The target is a type 1 glutamine amidotransferase domain-containing protein from Actinomycetota. The site is a patch of helices and loops where nonpolar side chains lie among positively charged ones.

Target sequence: MTQVLFVISAADRWTLDDGTVHPSGYWAEEVAVPHRIFSEAGWEITVATPGGKAPTLDRLSLGVAGGMPGKRREVKAYLDSIESTLAHPAALDSVDANEFDLVFYPGGHGPMEDLAYDATSGALLAERLASGKPLALLCHAPAAILAATRADGTSPFAGYRMTGLSNREELLNRFAKKAPWLLEDRLKDAGVEYSKGLIPLRPHVVVDRNLYTGQNPQSSKDLASRLLADVGSSASDGPLGVH

Starting binder, a 75-residue minibinder: MTELEKEVDKAMKKAKKLIKDPKNADEDEVHKAFGRFMDLAEKPDLSEKEEEKVLKRGIKLYQKFIKKLEKEAKQ

Predicted starting complex, target first:
């Protein structure tokens, strides 16, 4: 049975450049859509957060910023159906990432607030990347790699192709002007080979070695489908399966 | 023409003006012009069809703006 670790931000806020605090957390679609796809495939999902603190839903992700009304209703209904799982996450420092076939970081602005500075997550990410086992990050979740700095200040992610929420997409966020930093810029500064789609707000998935990244919430389905195919392929020996 | 239709038409005209010359568009004006579609879509008395229509228009226009801006940057 395929084992997936969801590492979700425990932040309930995003601290802006002027010191004001905006309520925030995880992005509904980025948890709901991948979780549903993996769960329906029979994969077992463990949710972990820094300190085991229940993650906070960013309410904006269920409003117009979260997409069309029909999708928002489906996403909300699914999150309600897994509420007990989300309410009782494991503590991140109590899990062994090597026990999981996939480590998946969903986004929202929460990762910008806590995971970008979390030593436990940073160590997990560095070890996971080096192991060659599948690692996936979605939207703002690539901010978490900023905590994975070597002693000499370099990033183990330097030279990997990856994506994350683009500056052009962040511009549409009503708090964009007060952002303390922009994800695309920080990823480039860390030495990653940053990639973005030609057209914003459309799916864009980048795969380099064991690193899988999705640019935006709209990439949730395509990223999860790619992971389903790649991580699940070793278990499929059917007539059309890849060996 | 309904009040919503008037406001959407006004927002579309502003967005199309920016699309004509994206290199010279002021960042604050871009944020305001395209953000207006989100504000209109949040109005409490919209049907789901009206909300979807406003959102799709705003998203499509912004995508067109960025596509043209990026194309001109390569020249």
């Amino acid at each position: 049975m395929t084992q997936v670790l969801f590492v979700i931000s425990a932040a309930d806020r995003w601290t802006l450049d002027d010191g004001t605090v905006h309520p925030s957390g995880y992005w509904a679609e980025e948890v709901a859509v991948p979780h549903r796809i993996f769960s329906e495939a029979g994969w077992e999902i463990t949710v972990a957060t820094p300190g085991g603190k229940a993650p906070t839903l960013d309410r904006l992700s269920l409003g117009v910023a979260g997409g069309m009304p029909g999708k928002r209703r489906e996403v909300k209904a699914y999150l309600d159906s897994i509420e007990s799982t989300l309410a009782h996450p494991a503590a991140l420092d109590s899990v062994d990432a090597n026990e999981f076939d996939l480590v998946f970081y969903p986004g929202g602005h929460g990762p910008m607030e806590d995971l970008a500075y979390d030593a436990t997550s940073g160590a997990l990410l560095a070890e996971r990347l080096a192991s060659g086992k599948p690692l996936a990050l979605l939207c703002h979740a690539p901010a978490a790699i900023l905590a994975a700095t070597r002693a000499d200040g370099t990033s183990p992610f330097a030279g990997y192709r990856m994506t994350g929420l683009s500056n052009r997409e962040e511009l549409l966020n009503r708090f964009a002007k007060k952002a303390p930093w922009l994800l695309e810029d920080r990823l480039k500064d860390a030495g990653v080979e940053y990639s973005k789609g030609l057209i914003p707000l459309r799916p864009h998935v980048v795969v380099d070695r064991n690193l899988y990244t999705g640019q935006n919430p709209q990439s949730s389905k395509d990223l999860a489908s790619r992971l389903l195919a790649d991580v699940g392929s070793s278990a499929s020996d059917g007539p059309l399966g890849v060996h | 023409m309904t009040e919503l239709e008037k406001e959407v038409d006004k927002a579309m005209k502003k967005a199309k003006k920016l699309i004509k010359d994206p290199k010279n568009a002021d960042e604050d004006e871009v944020h305001k012009a395209f953000g207006r579609f989100m504000d209109l879509a949040e109005k409490p008395d919209l049907s789901e069809k009206e909300e979807e229509k406003v959102l799709k228009r705003g998203i499509k226009l912004y995508q067109k703006f960025i596509k043209k801006l990026e194309k001109e940057a390569k020249q």

The binder's second and third helices face three stretches of the target: Val64 to Arg73, Arg168 to Lys177, and the loop around Pro200. All structures here are computed, so every effect on binding is a prediction, not a measurement. Each variant is made from, and compared with, the current lead, initially the starting binder.

## Variant 1: M38L

What does M38L do in helix 2, where binder Met38 rests against target Val64 and Ala65?

The prediction is essentially unchanged, and the mutation is not kept. Leu38 touches Val64 but not Ala65, suggesting that methionine's extra reach adds little.

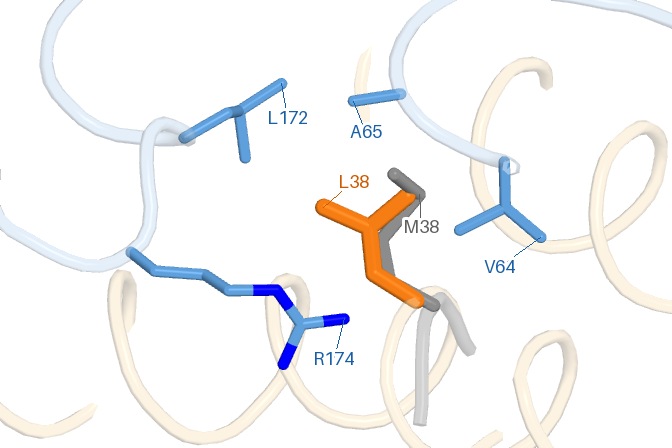
M38L near target Val64 and Ala65, with the old side chain gray, the new one orange and target residues blue. In every panel, a dashed line is a polar contact in that particular model; the text counts only contacts that most of the models share.

## Variant 2: F34W and M38T

Binder Phe34 only grazes target Leu172, while Met38 covers Val64 and Ala65. How do F34W and M38T fare together?

The pair is predicted to be tolerated, without benefit, and is set aside. Trp34 still only grazes Leu172, Thr38 retains just Val64, and binder Ile59 loses target Leu201. The larger ring apparently finds no additional surface.

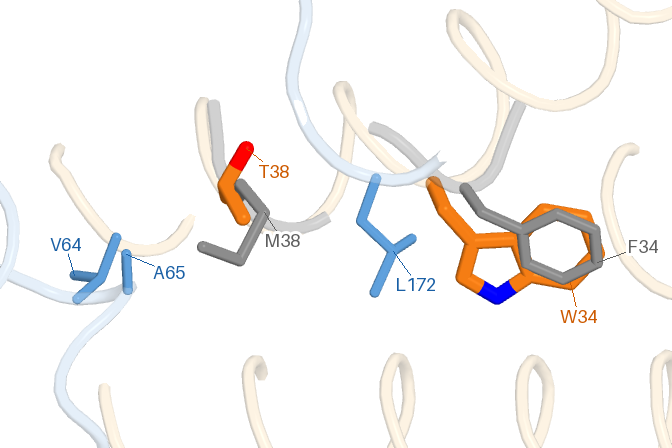
F34W and M38T beside target Val64, Ala65 and Leu172.

## Variant 3: Y62F

In helix 3, binder Tyr62 touches target Leu172 and Pro200 and hydrogen-bonds to the Arg168 backbone. What happens when Y62F removes its hydroxyl?

The modelled interface improves greatly, and this becomes the current lead. Phe62 gives up the hydrogen bond but adds target Leu171 and Leu201 to its neighbors, while binder Glu70 gains a salt bridge to target Lys196. In this background, a plain ring may settle better among the nonpolar side chains.

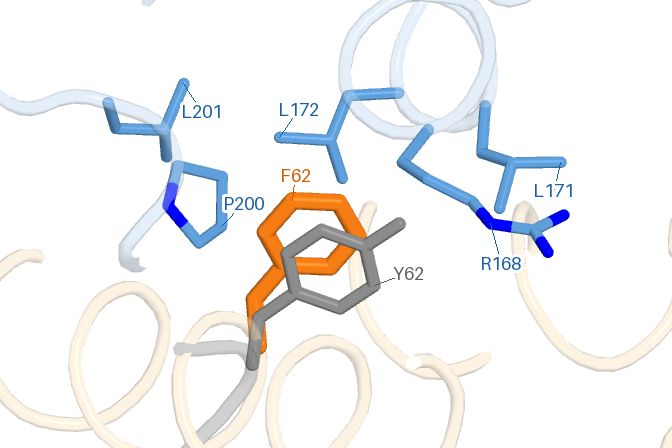
Y62F among target Arg168, Leu171, Leu172, Pro200 and Leu201.

## Variant 4: D28A and Q63I

Binder Asp28, in helix 2, forms a salt bridge with target Lys177. Gln63, in helix 3, touches target Ile199 and Pro200 and hydrogen-bonds to the latter's backbone. What follows from D28A with Q63I?

The calculation strongly disfavors the pair, which is dropped. Ala28 hardly reaches Lys177 and Ile63 retains only Ile199, although binder His31 gains a hydrogen bond to the target's Asn173 backbone. Either lost polar interaction could be responsible.

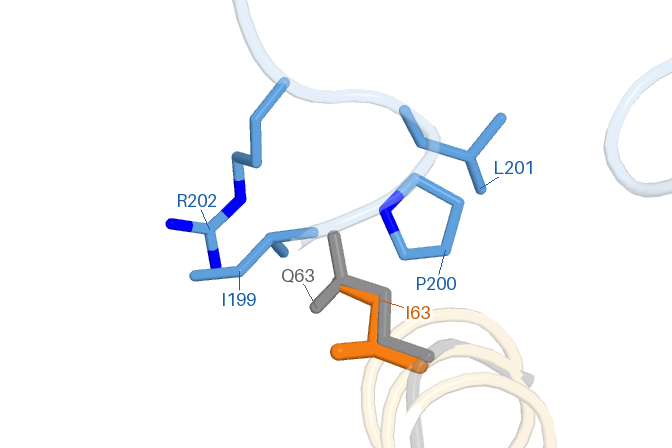
Q63I beside target Ile199 and Pro200.

## Variant 5: I66F

Binder Ile66, in helix 3, lies against target Arg168 and Pro200. How does I66F compare?

It comes out behind in the prediction and is not kept. Phe66 adds target Leu171, and other contacts appear, but binder Gln63 no longer nestles against Pro200, Leu69 leaves Arg168, and Glu70 loses Lys196. The ring may unsettle its neighbors in this version of the helix.

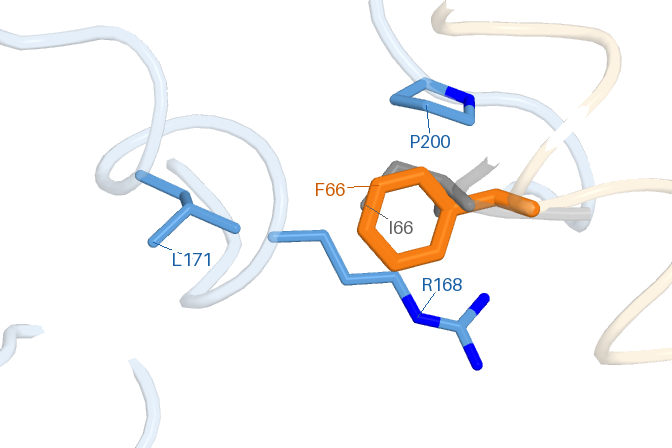
I66F with target Arg168, Leu171 and Pro200.

## Variant 6: F62Y and Q63D

Binder Phe62 sits among target Leu171, Leu172, Pro200 and Leu201, and Gln63 bonds to the Pro200 backbone. What do F62Y and Q63D do?

The modelled interface deteriorates sharply, so the current lead stays. Tyr62 lacks the Leu171 and Leu201 contacts, and Asp63 trades the backbone bond for a salt bridge with target Arg202. That charge pair seems insufficient compensation, though the mutations' effects cannot be cleanly separated.

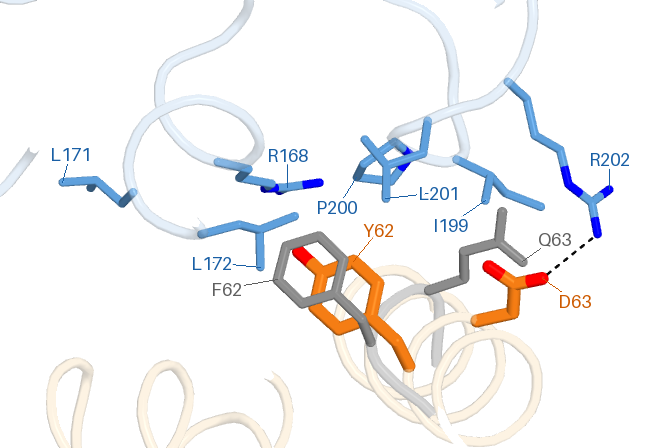
F62Y and Q63D near target Leu171, Leu172, Pro200, Leu201 and Arg202.

## Variant 7: G35L and E70D

Binder Gly35, in helix 2, has no lasting target contact, while Glu70, in helix 3, pairs with target Arg168 and Lys196. Where do G35L and E70D leave the design?

They come out ahead in the prediction, and both are carried forward. Leu35 reaches target Leu172 and Arg174, and Asp70 keeps only the Arg168 bridge. Binder Asp39 and Glu42 also gain salt bridges to Arg174. Filling the space beside glycine plausibly helps, but neither mutation is tested alone.

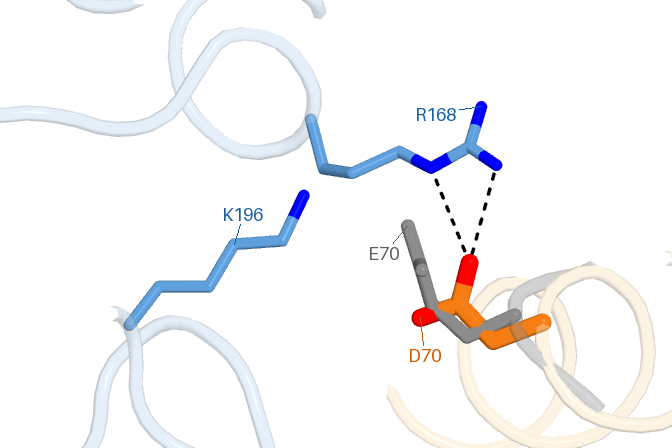
E70D with target Arg168 and Lys196.

## Variant 8: M38L and E48D

Binder Met38 meets target Val64 and Ala65, while Glu48, in helix 3, touches target Pro69 and pairs with Arg73. What comes of M38L plus E48D?

The calculation finds little difference, and the current lead stands. Leu38 again lacks Ala65, while Asp48 preserves glutamate's contacts, so either acid appears able to reach Arg73.

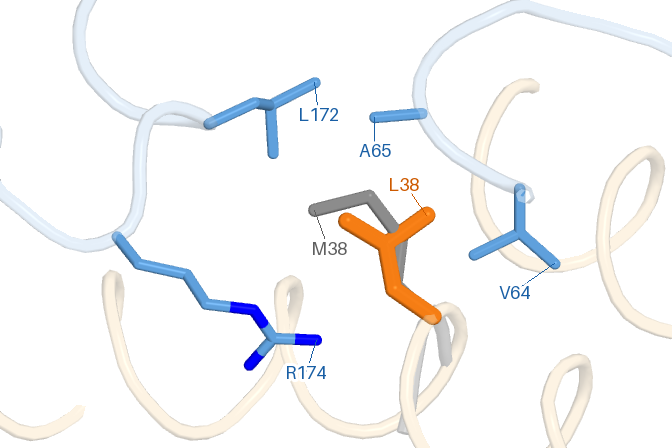
M38L beside target Val64 and Ala65.

## Variant 9: L35I and F62Y

Binder Leu35 contacts target Leu172 and Arg174, and Phe62 occupies the nonpolar patch around Leu172 and Pro200. How does L35I combine with F62Y?

The prediction stays about level, and neither is adopted. Ile35 adds target Asn173. Tyr62 loses Leu171 and Leu201 but recovers its hydrogen bond to the Arg168 backbone, while binder Glu27 and Val30 pick up Leu171. These gains may offset the losses, so phenylalanine's advantage seems to depend on its surroundings.

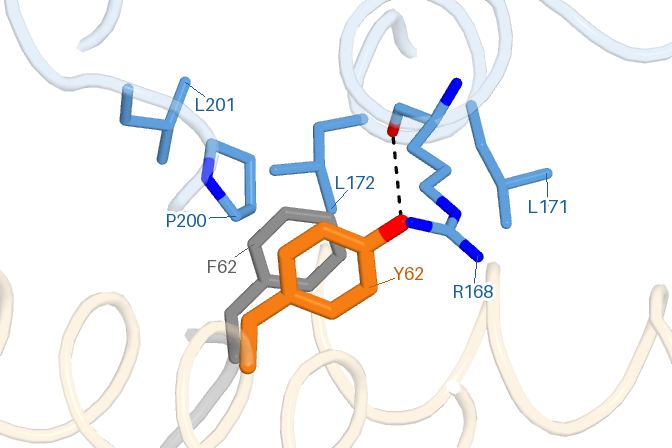
F62Y among target Arg168, Leu171, Leu172, Pro200 and Leu201.

## Variant 10: L35Y, M38D, E42W and I66E

Binder Leu35, Met38 and Glu42 together cover target Val64, Ala65, Leu172 and Arg174, and Ile66 meets Arg168 and Pro200. What results from L35Y, M38D, E42W and I66E?

The set is predicted to be highly damaging and is discarded. The binder sits differently: Tyr35 meets target Leu60, Asp38 meets Gly63 and Val64, and Trp42 meets Arg59, Leu62 and Arg72, while Glu66 makes only glancing contact. Added bulk and charges at nonpolar positions may both disrupt the earlier arrangement.

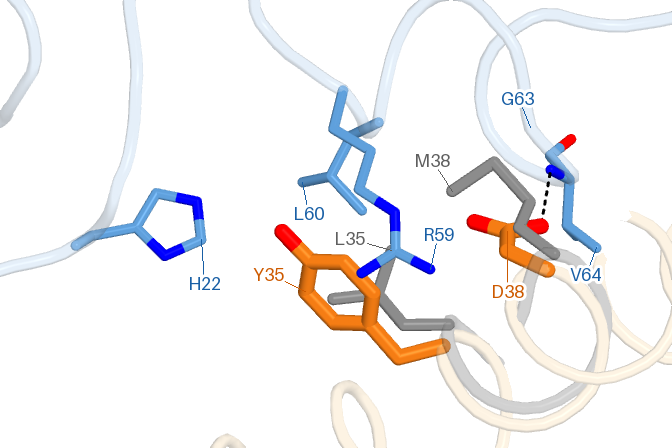
M38D and L35Y near target Leu60, Gly63 and Val64, with the old binder laid onto the new pose.

## Variant 11: L55V and D70K

In helix 3, binder Leu55 spans target Val64 and Met68, and Asp70 pairs with target Arg168. What is the effect of L55V with D70K?

This variant falls far behind in the prediction and is dropped. Val55 retains only Met68, Lys70 exchanges the salt bridge for a hydrogen bond to the target's Leu198 backbone, and binder Phe62 loses Leu171 and Leu201. The shorter side chain, the positive charge near arginine, or both could explain it.

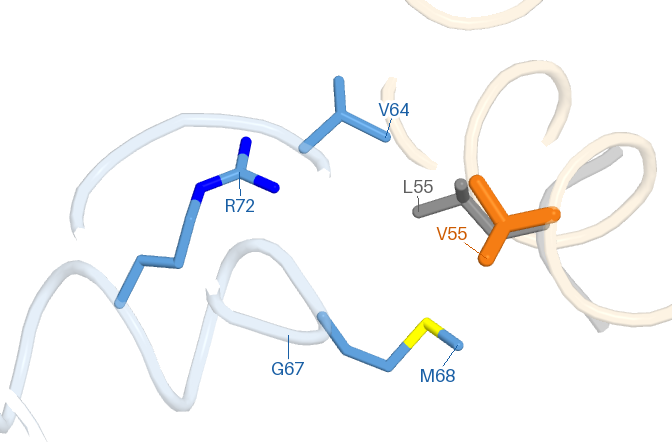
L55V beside target Val64 and Met68.

## Variant 12: K32D, E48D, I66F and K67I

Binder Lys32 in helix 2 and Lys67 in helix 3 have no consistent target partners. Glu48 pairs with target Arg73, and Ile66 touches Arg168 and Pro200. How do K32D, E48D, I66F and K67I fare?

The combination is favored by the calculation and becomes the current lead. Asp32 takes over the salt bridge to target Lys177 from binder Asp28, Asp48 keeps Arg73, Phe66 gains target Leu171 as Phe62 loses it, and Ile67 reaches target Ile199. Since I66F alone is disfavored in an earlier background, the lysine replacements may supply the gain or accommodate the ring, but no variant isolates them.

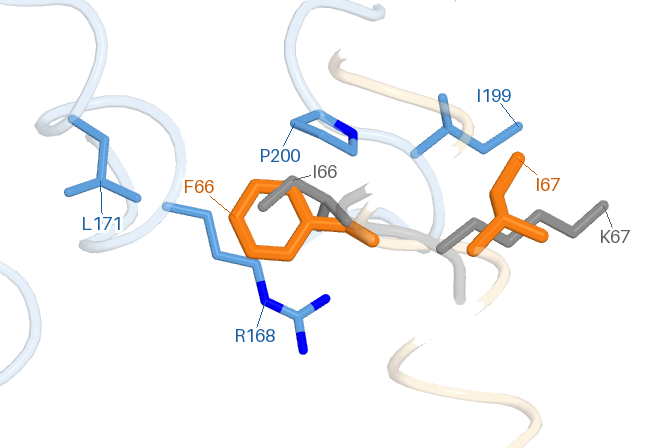
I66F and K67I with target Arg168, Leu171, Ile199 and Pro200.

## Variant 13: M38W, D39W, D48V and F66D

Binder Met38 touches target Val64 and Ala65, Asp39 and Asp48 pair with Arg174 and Arg73 respectively, and Phe66 meets Arg168, Leu171 and Pro200. What happens with M38W, D39W, D48V and F66D?

The calculation heavily disfavors them, and none is kept. The binder cannot be placed reliably, so its new contacts are unknown. Crowding, lost salt bridges and a charge against nonpolar surface are all possible causes.

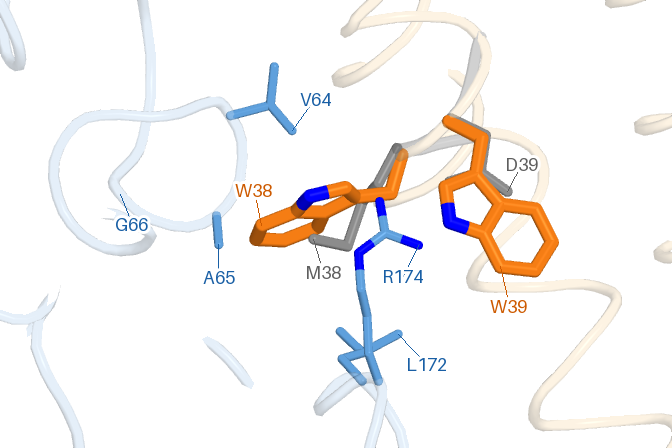
M38W and D39W near target Val64, Ala65 and Arg174, with the variant laid onto the earlier design's pose.

## Variant 14: M38L

Binder Met38 still lies against target Val64 and Ala65. What does M38L do in the current lead?

It is predicted to be neutral, and methionine stays. Leu38 loses Ala65 while binder Ala41 gains target Val64, possibly an even trade.

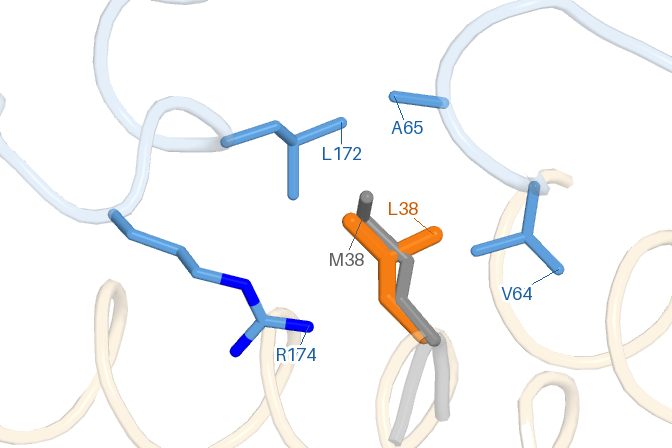
M38L with target Val64, Ala65, Leu172 and Arg174.

## Variant 15: M38L and E42D

Binder Met38 and Glu42 share target Val64, with Met38 also touching Ala65 and Glu42 pairing with Arg174. What if M38L comes with E42D?

The modelled interface is about as good as before, so the current lead remains. Both new residues keep only Val64, which binder Ala41 gains and Leu55 loses. The Glu42 salt bridge appears dispensable here.

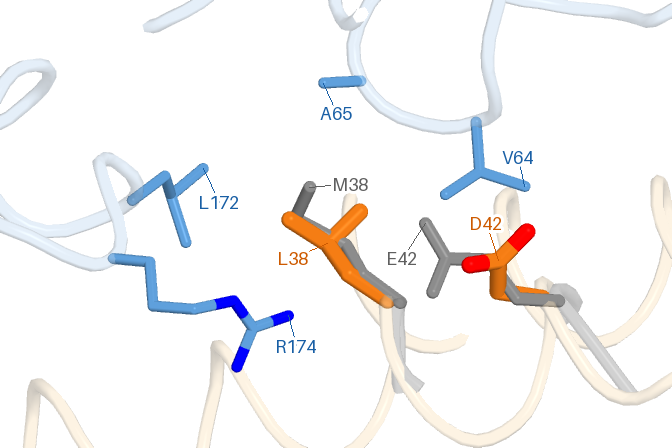
M38L and E42D near target Val64, Ala65 and Arg174.

## Variant 16: V30I

Binder Val30, in helix 2, just brushes target Leu171. What does V30I change?

The prediction hardly moves, and valine is retained. Ile30 makes fuller contact with Leu171, but binder Phe66 loses it, suggesting that the contact merely changes hands.

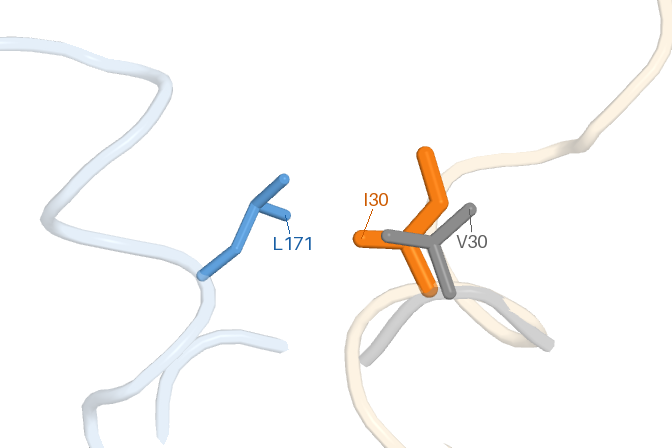
V30I beside target Leu171.

## Variant 17: E42D

Binder Glu42 touches target Val64 and pairs with Arg174. How does E42D fare alone?

It is predicted to be tolerated but offers no advantage, and is not adopted. Asp42 keeps Val64 and loses the salt bridge, perhaps cheaply because binder Asp39 still pairs with Arg174.

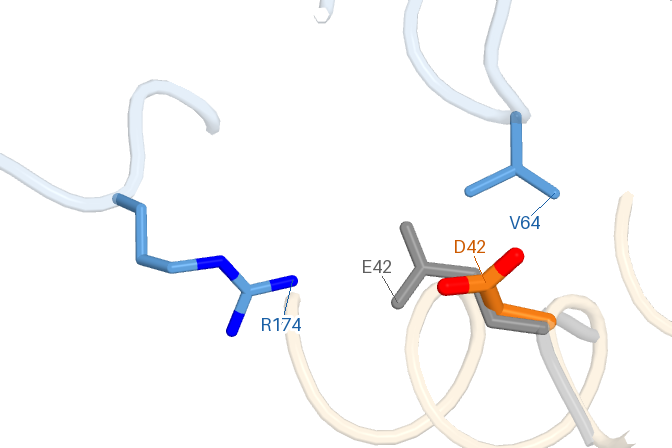
E42D with target Val64 and Arg174.

## What does this target want from a binder?

The best design is variant 12, which comes out far ahead of the start in the prediction and has a confidently modelled interface. It carries K32D, G35L, E48D, Y62F, I66F, K67I and E70D.

Final sequence: MTELEKEVDKAMKKAKKLIKDPKNADEDEVHDAFLRFMDLAEKPDLSDKEEEKVLKRGIKLFQKFFIKLDKEAKQ

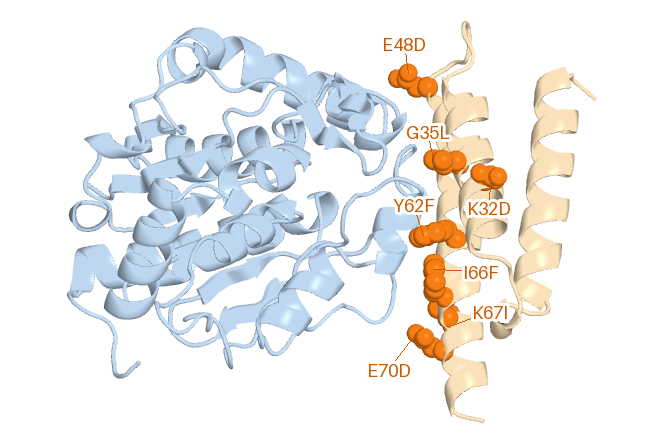
The final complex, with the target pale blue, the binder pale orange and side chains that differ from the start as orange spheres.

The predictions favor a nonpolar center. Binder Phe62 lies against target Leu172, Pro200 and Leu201, and Y62F is the only mutation predicted to be advantageous alone, although tyrosine is tolerated later alongside Ile35. Around it, binder Leu35 meets target Leu172, Leu55 covers Val64 and Met68, and Ile67 meets Ile199. Binder Gln63 adds a hydrogen bond to the target's Pro200 backbone, and both variants that replace it fall far behind, each with another mutation present. Position 66 appears to suit a nonpolar residue, with phenylalanine favored only in combination.

At the rim, the favored designs set binder acids against target bases: Asp32 with Lys177, Asp39 with Arg174, Asp48 with Arg73, Glu51 with Arg72, and Asp70 with Arg168. Binder positions 30, 38 and 42 accept conservative changes without predicted gain.

The calculations argue against acids at binder positions 38, 63 and 66, several bulky aromatics added together across positions 35 to 42, a shorter side chain at 55, and a positive charge at 70. Each of these warnings comes from combined mutations, so it applies most firmly to the combinations tried.